Scientist: The target is a YCII-related domain-containing protein from Actinomycetes, and the binder is a 79-residue minibinder.

Target sequence, possibly one domain of the protein: MTTYCVHYVYDDRAGLRDELRPRHRQYLRTLLDAGDLLASGPWVGAAEPTTRRDDGPETAPPAAAPGAEAPGALLVLRAADTAAVAALLDADPFWVEGLVAARTVRAWDPVLGPWG

Starting design: NRRHPLTAEERERLRRLRANFFEKAREAEVKNDRYRRELAKDPGGGSPEVQEAERRKREAFAAYDEALVTLGDAVEAYR

Computed backbone of the complex, before any changes:
Amino acid sequence: MTTYCVHYVYDDRAGLRDELRPRHRQYLRTLLDAGDLLASGPWVGAAEPTTRRDDGPETAPPAAAPGAEAPGALLVLRAADTAAVAALLDADPFWVEGLVAARTVRAWDPVLGPWG
Amino acid sequence: NRRHPLTAEERERLRRLRANFFEKAREAEVKNDRYRRELAKDPGGGSPEVQEAERRKREAFAAYDEALVTLGDAVEAYR
Repeated sequence: MTTYCVHYVYDDRAGLRDELRPRHRQYLRTLLDAGDLLASGPWVGAAEPTTRRDDGPETAPPAAAPGAEAPGALLVLRAADTAAVAALLDADPFWVEGLVAARTVRAWDPVLGPWG
Repeated sequence: NRRHPLTAEERERLRRLRANFFEKAREAEVKNDRYRRELAKDPGGGSPEVQEAERRKREAFAAYDEALVTLGDAVEAYR
């Protein structure tokens, strides 16, 4: 069993997402209770990057203007492989309805913390 | 915390309920994908093809929703 971090990027149908959220959470609770899901939740703020410059700190680039960031979520799962992650998340009501515009899966080693 | 381990019978029932749920979820996704493809060809949505695809989507989602409720109730009952 390997731990995976999954990033959802949602499309722009926030109203439908709100309507389906109880079903989405109901399904995720079944995964949580089975031990397949360790944590999940939507991002509550925009990404705030900090970039180290190659030419030193005195030439910092101008801060990027805030742009509309698509809403999304983090999910942390335990599964045998990425195909198993897909099998679990393909049944998510958000996925079945097509609300998830992009889904990125990355293996993660929780060396420190409650899941190590 | 669980109050006790699942019995063999409870584990088998959950396995069957999960299998049925995943089958319905896959069918619902297929029907939703078909509906969205037909709608893209006829954005007004009035053609017989879009109407039939929408009907099949509704039927598949009803089965999928029922399967999810059944699975969720069982998981809650055994928690």

How does the starting design sit on the target?

Colleague: Every structure and binding outcome here is a computational estimate, and none has been measured. Two binder helices face the target. On the first, Phe21, Phe22 and Ala25 gather around target Ala91. On the second, Phe61 and Tyr64 cover target Pro93, Val96 and Glu97 between them, while binder Leu68 and Val75 lie along the target helix running through Arg23 and Asp33.

Scientist: What happens with binder Leu68 to Ala?

Colleague: Predicted affinity decreases sharply. Leucine rests against target Arg23, Gln26 and Tyr27, and the mutant has no reliably modelled placement. A lone methyl group probably cannot fill the space between those side chains.

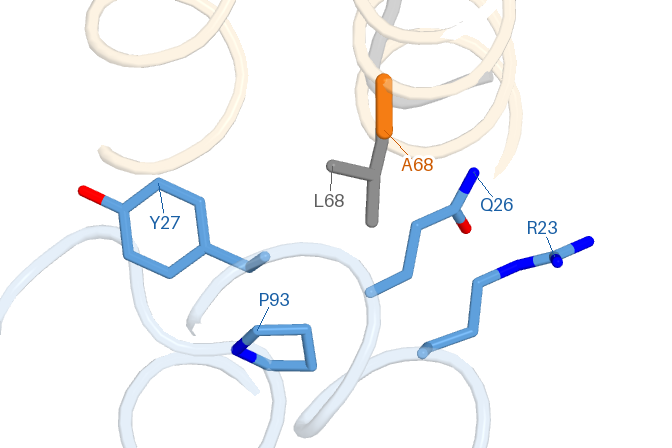
Binder Leu68 to Ala, overlaid on the earlier pose, with the old side chain gray, the new one orange, and target Arg23, Gln26, Tyr27 and Pro93 blue. Throughout, dashed lines are the polar contacts of just the one model drawn; the text goes by what most predictions agree on, which may be fewer bonds.

Scientist: And Ala25 to Val, on the binder's first helix?

Colleague: That is predicted to be strongly deleterious. Alanine sits directly against target Ala91, and with valine the binding arrangement becomes uncertain. The two surfaces may be too close to admit a branched side chain.

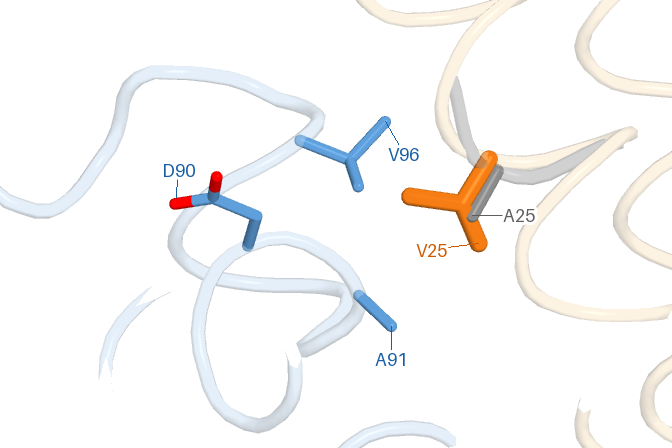
Binder Ala25 to Val, with target Asp90, Ala91 and Val96.

Scientist: How does binder Tyr64 to Leu fare?

Colleague: Predicted affinity decreases. Tyrosine hydrogen-bonds to the backbone of target Ala91 and lies against Pro93 and Val96. Leucine is hydrophobic but has no hydroxyl for that bond, a plausible cost, although the mutant's own contacts are too uncertain to read.

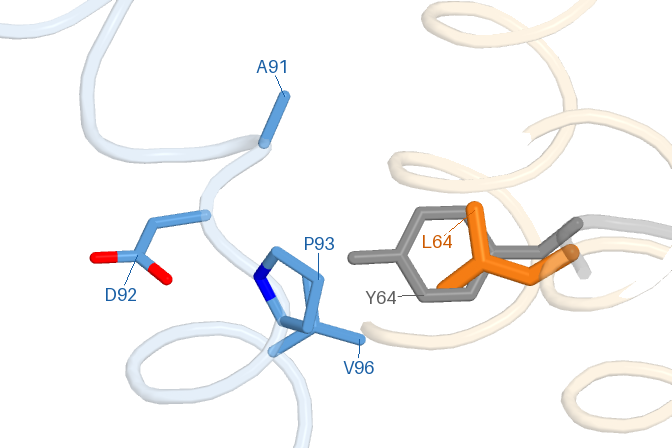
Binder Tyr64 to Leu, with target Ala91, Asp92, Pro93 and Val96.

Scientist: What about binder Leu68 to Ile?

Colleague: It is predicted to be highly deleterious. No dependable pose replaces leucine's fit against target Arg23, Gln26 and Tyr27. Isoleucine is the same size but branches nearer the backbone, which suggests that shape matters here as well as hydrophobicity.

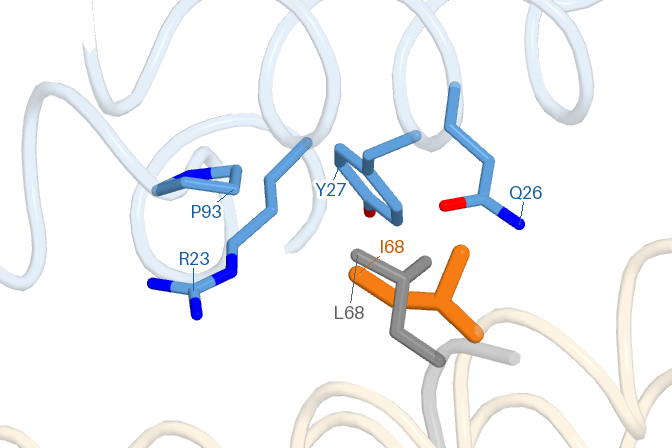
Binder Leu68 to Ile, with target Arg23, Gln26, Tyr27 and Pro93.

Scientist: What does Asp65 to Ala do on the binder's second helix?

Colleague: The edit is predicted to be deleterious. Aspartate forms a salt bridge with target Arg23, which uncharged alanine cannot do. Losing that pairing is the likely reason, though the mutant cannot be placed with confidence.

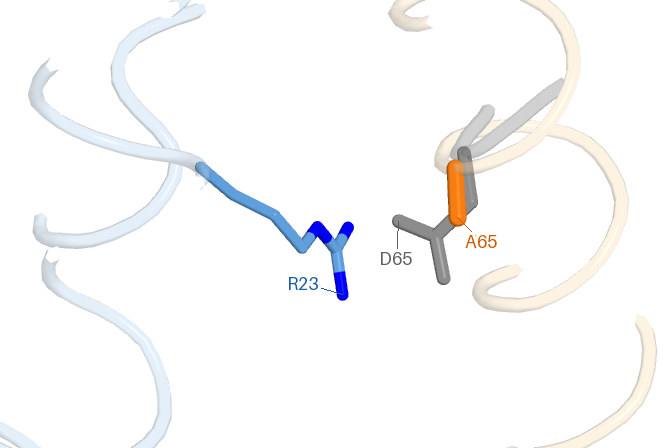
Binder Asp65 to Ala, with target Arg23.

Scientist: And binder Leu68 to Lys?

Colleague: There is a large decrease in predicted affinity, and the pose is unresolved. Lysine would bring a positive charge to where leucine meets target Arg23 and Tyr27, possibly repelling the arginine and paying a price for partial burial.

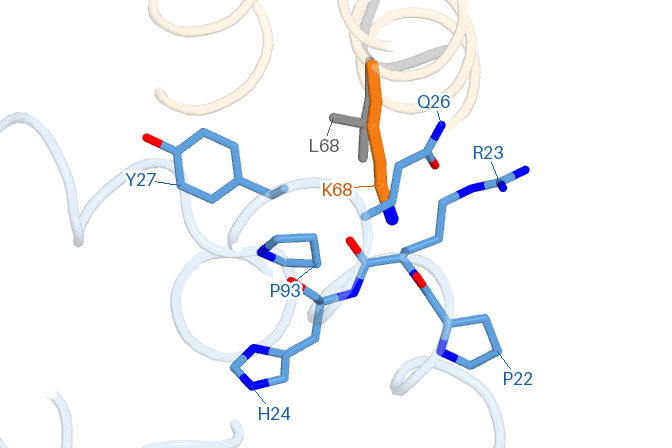
Binder Leu68 to Lys, overlaid on the earlier pose, with target residues including Arg23, Gln26 and Tyr27.

Scientist: How about binder Tyr64 to Glu?

Colleague: Predicted affinity decreases steeply, with no trustworthy placement. Glutamate lacks the ring that covers target Pro93 and Val96, and its carboxylate seems ill suited to that nonpolar patch. The starting design remains the running best.

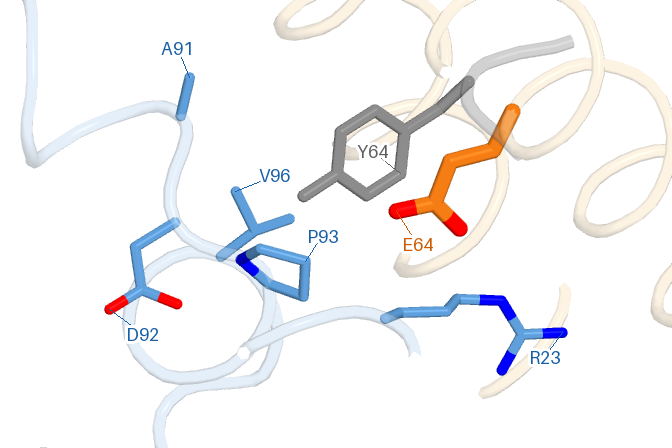
Binder Tyr64 to Glu, with target Arg23, Ala91, Asp92, Pro93 and Val96.

Scientist: What comes of Gly72 to Ala, in the binder's second helix?

Colleague: It is predicted to be strongly beneficial, and this mutant becomes the running best. Glycine only grazes target Gln26 and Thr30, whereas alanine settles against Gln26. The methyl probably fills a small gap, and alanine's greater preference for helices may also steady the binder.

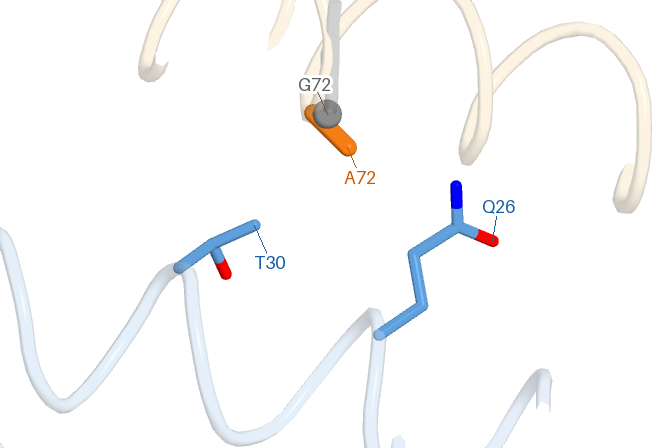
Binder Gly72 to Ala, with target Gln26 and Thr30.

Scientist: With Ala72 kept, what about binder Glu29 to Leu?

Colleague: Predicted affinity increases, so the edit is carried forward. On the first helix, glutamate's hydrogen bond to target Trp95 gives way to leucine packing against that residue. A tryptophan offers a broad nonpolar surface, which may favor a hydrophobic neighbor. Elsewhere, binder Phe22 regains a contact with target Leu88, while binder Leu68 loses target Gln26.

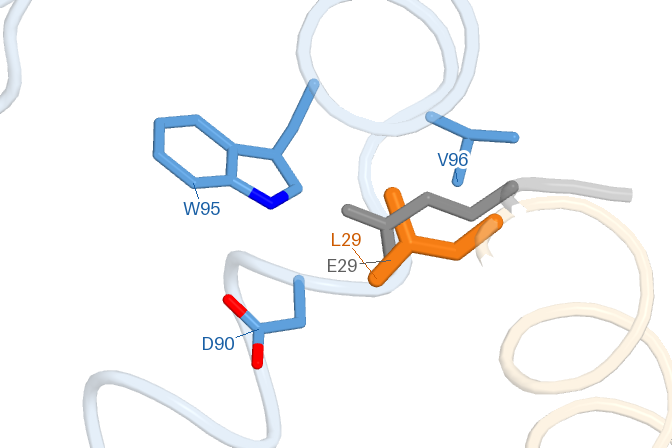
Binder Glu29 to Leu, with target Asp90, Trp95 and Val96.

Scientist: What is the effect of Arg79 to Tyr, at the binder's C-terminus?

Colleague: It is predicted to be deleterious. Arginine makes a salt bridge with target Asp33, which tyrosine merely brushes. Binder Leu68 recovers its contact with target Gln26, but that apparently does not make up for the missing charge pair.

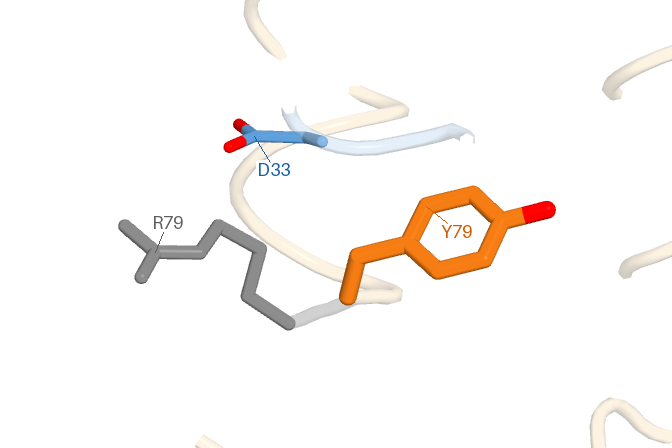
Binder Arg79 to Tyr, with target Asp33.

Scientist: And Glu76 to Arg, on the binder's second helix?

Colleague: Predicted affinity decreases. Glutamate sits near the like charge of target Asp33, so reversing it might seem helpful, but arginine finds no lasting partner. Binder Asp65 also loses its packing against target Arg23. The contacts at the edited position do not explain the result.

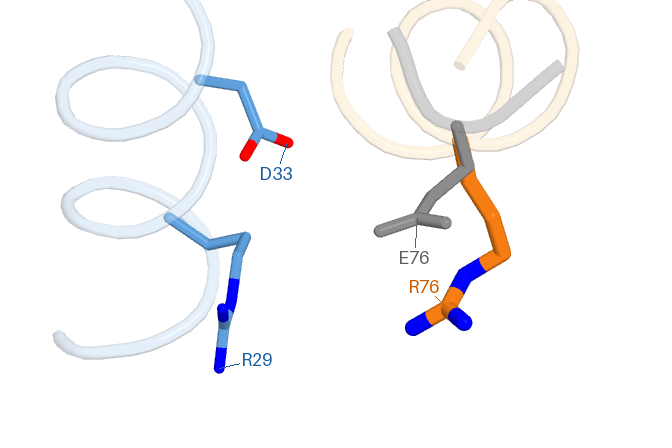
Binder Glu76 to Arg, with target Arg29 and Asp33.

Scientist: How does Arg18 to Val, on the binder's first helix, compare with the running best?

Colleague: Its predicted affinity decreases greatly. The salt bridge to target Asp36 disappears, valine makes no consistent contact, and binder Val75 loses touch with target Asp33. Valine presumably has neither the reach nor the charge to stand in for arginine.

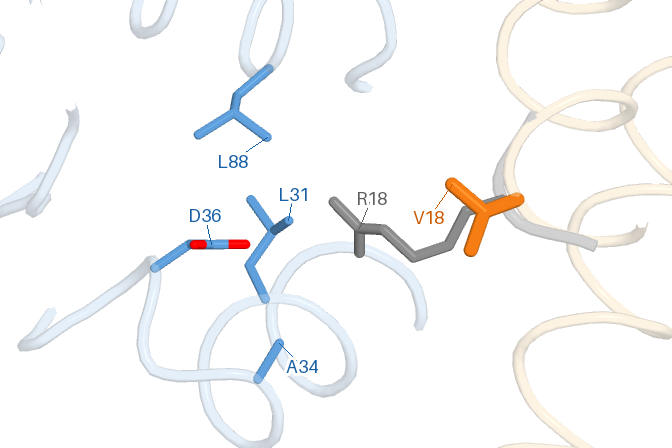
Binder Arg18 to Val, with target Leu31, Ala34, Asp36 and Leu88.

Scientist: What about binder Arg36 to Glu, further along that helix?

Colleague: That mutant is predicted to be strongly deleterious. Arginine lies near target Arg13, another positive charge, while glutamate has no stable contact with the target. Removing an apparent repulsion ought to help, so the contacts leave this loss unexplained.

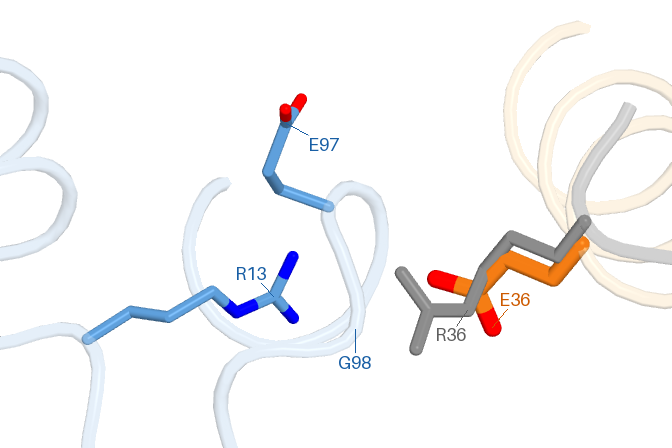
Binder Arg36 to Glu, with target Arg13, Glu97 and Gly98.

Scientist: What does binder Ala25 to Val do now that Leu29 and Ala72 are present?

Colleague: Predicted affinity again decreases sharply. Valine still touches target Ala91, but binder Arg18, Phe22 and Leu29 lose their respective contacts with target Asp36, Leu88 and Trp95. The extra bulk seems to prop the first helix away from the target.

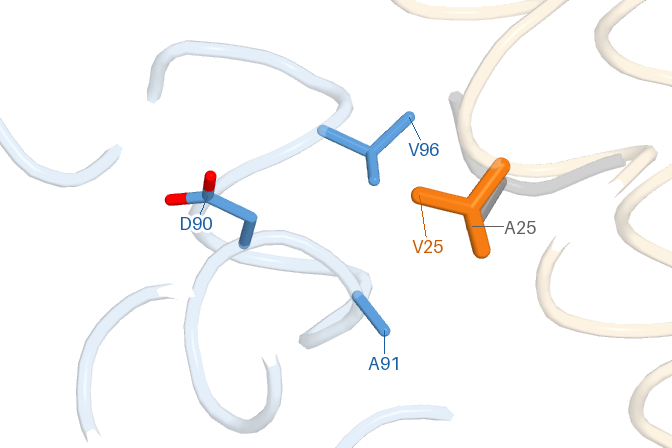
Binder Ala25 to Val, with target Asp90, Ala91 and Val96.

Scientist: And binder Tyr64 to Ser?

Colleague: It is predicted to be severely deleterious. Serine keeps neither the hydrogen bond to target Ala91 nor the packing on Pro93 and Val96, and the binder shifts. Binder Arg18, Phe21 and Phe22 pick up target Leu88, Pro93 and Asp90 respectively, while binder Phe22, Ala25 and Leu29 let go of target Leu88, Ala91 and Trp95. Together with the leucine and glutamate mutants, this suggests that tyrosine anchors the pose.

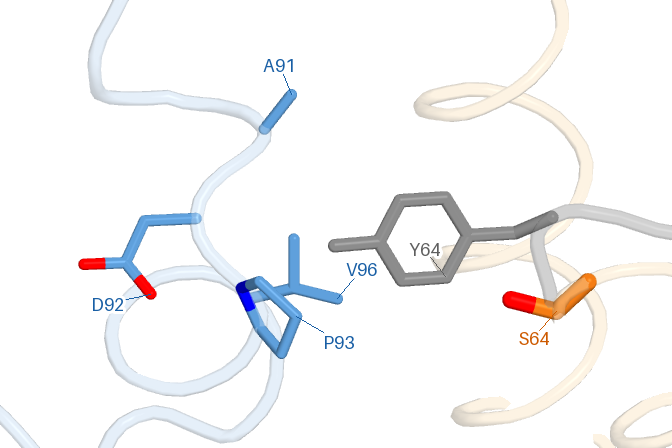
Binder Tyr64 to Ser, with target Ala91, Asp92, Pro93 and Val96.

Scientist: What happens with Leu71 to Tyr, on the binder's second helix?

Colleague: The edit is predicted to be beneficial and joins the running best. Leucine has no persistent target contact, but the longer tyrosine reaches target Thr30. That added surface may outweigh two losses: the salt bridge from binder Arg18 to target Asp36, and the contact of binder Val75 with target Thr30.

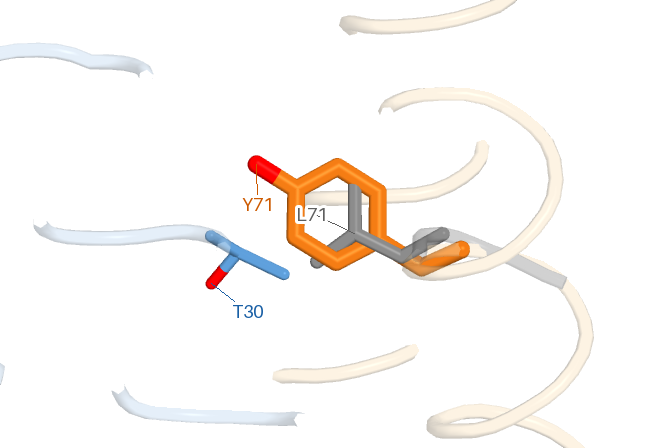
Binder Leu71 to Tyr, with target Thr30.

Scientist: How does binder Lys57 to Phe, on the same helix, fare?

Colleague: Predicted affinity increases, and the edit is kept. Lysine's salt bridge with target Glu97 is replaced by a ring lying against Val96 and Glu97. Binder Arg58 now pairs with that glutamate, and binder Phe61 gains target Leu20. The design appears to add nonpolar contact while a neighbor takes over the charge pairing.

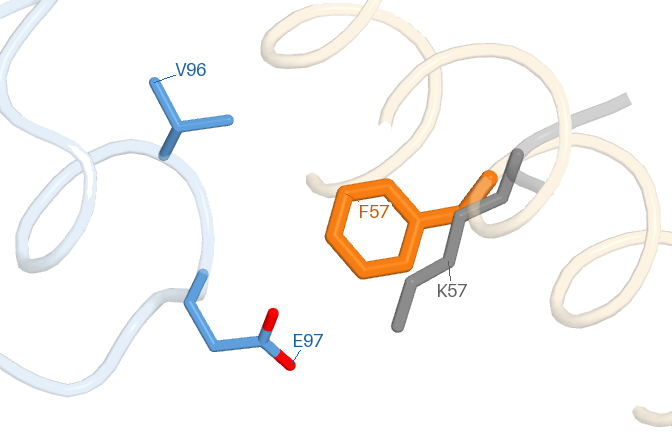
Binder Lys57 to Phe, with target Val96 and Glu97.

Scientist: Which design is best overall?

Colleague: The one combining Gly72 to Ala, Glu29 to Leu, Leu71 to Tyr and Lys57 to Phe. Its predicted affinity is far above the start's, and its interface is modelled with confidence.

Its sequence is: NRRHPLTAEERERLRRLRANFFEKAREALVKNDRYRRELAKDPGGGSPEVQEAERRFREAFAAYDEALVTYADAVEAYR

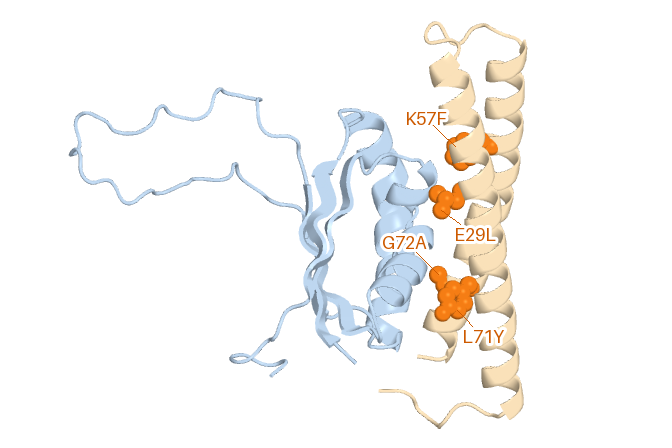
The whole final complex, with the target pale blue, the binder pale orange and the side chains that differ from the start as orange spheres.

Scientist: So what does this target want from a binder?

Colleague: The predictions favor a closely fitted, largely nonpolar core. Binder position 64 does best with tyrosine, bonding to the backbone of target Ala91 and covering Pro93 and Val96. Binder position 68 does best with leucine against target Arg23 and Tyr27. Alanine suits the close approaches, at binder position 25 opposite target Ala91 and at binder position 72 opposite target Gln26.

Around that core, they favor larger hydrophobic or aromatic side chains: binder Leu29 on target Trp95, binder Phe57 on target Val96 and Glu97, and binder Tyr71 on target Thr30. Binder Asp65, Arg79 and Arg58 supply opposite charges for target Arg23, Asp33 and Glu97 respectively. Arginine is also preferred to valine at binder position 18, even though its salt bridge does not persist.

On the binder, the predictions argue against added bulk at 25, a smaller, differently branched or charged residue at 68, loss of the tyrosine at 64, and removal of the charges at 65 or 79. They also disfavor reversing the charges at 36 or 76 just because a like charge lies nearby.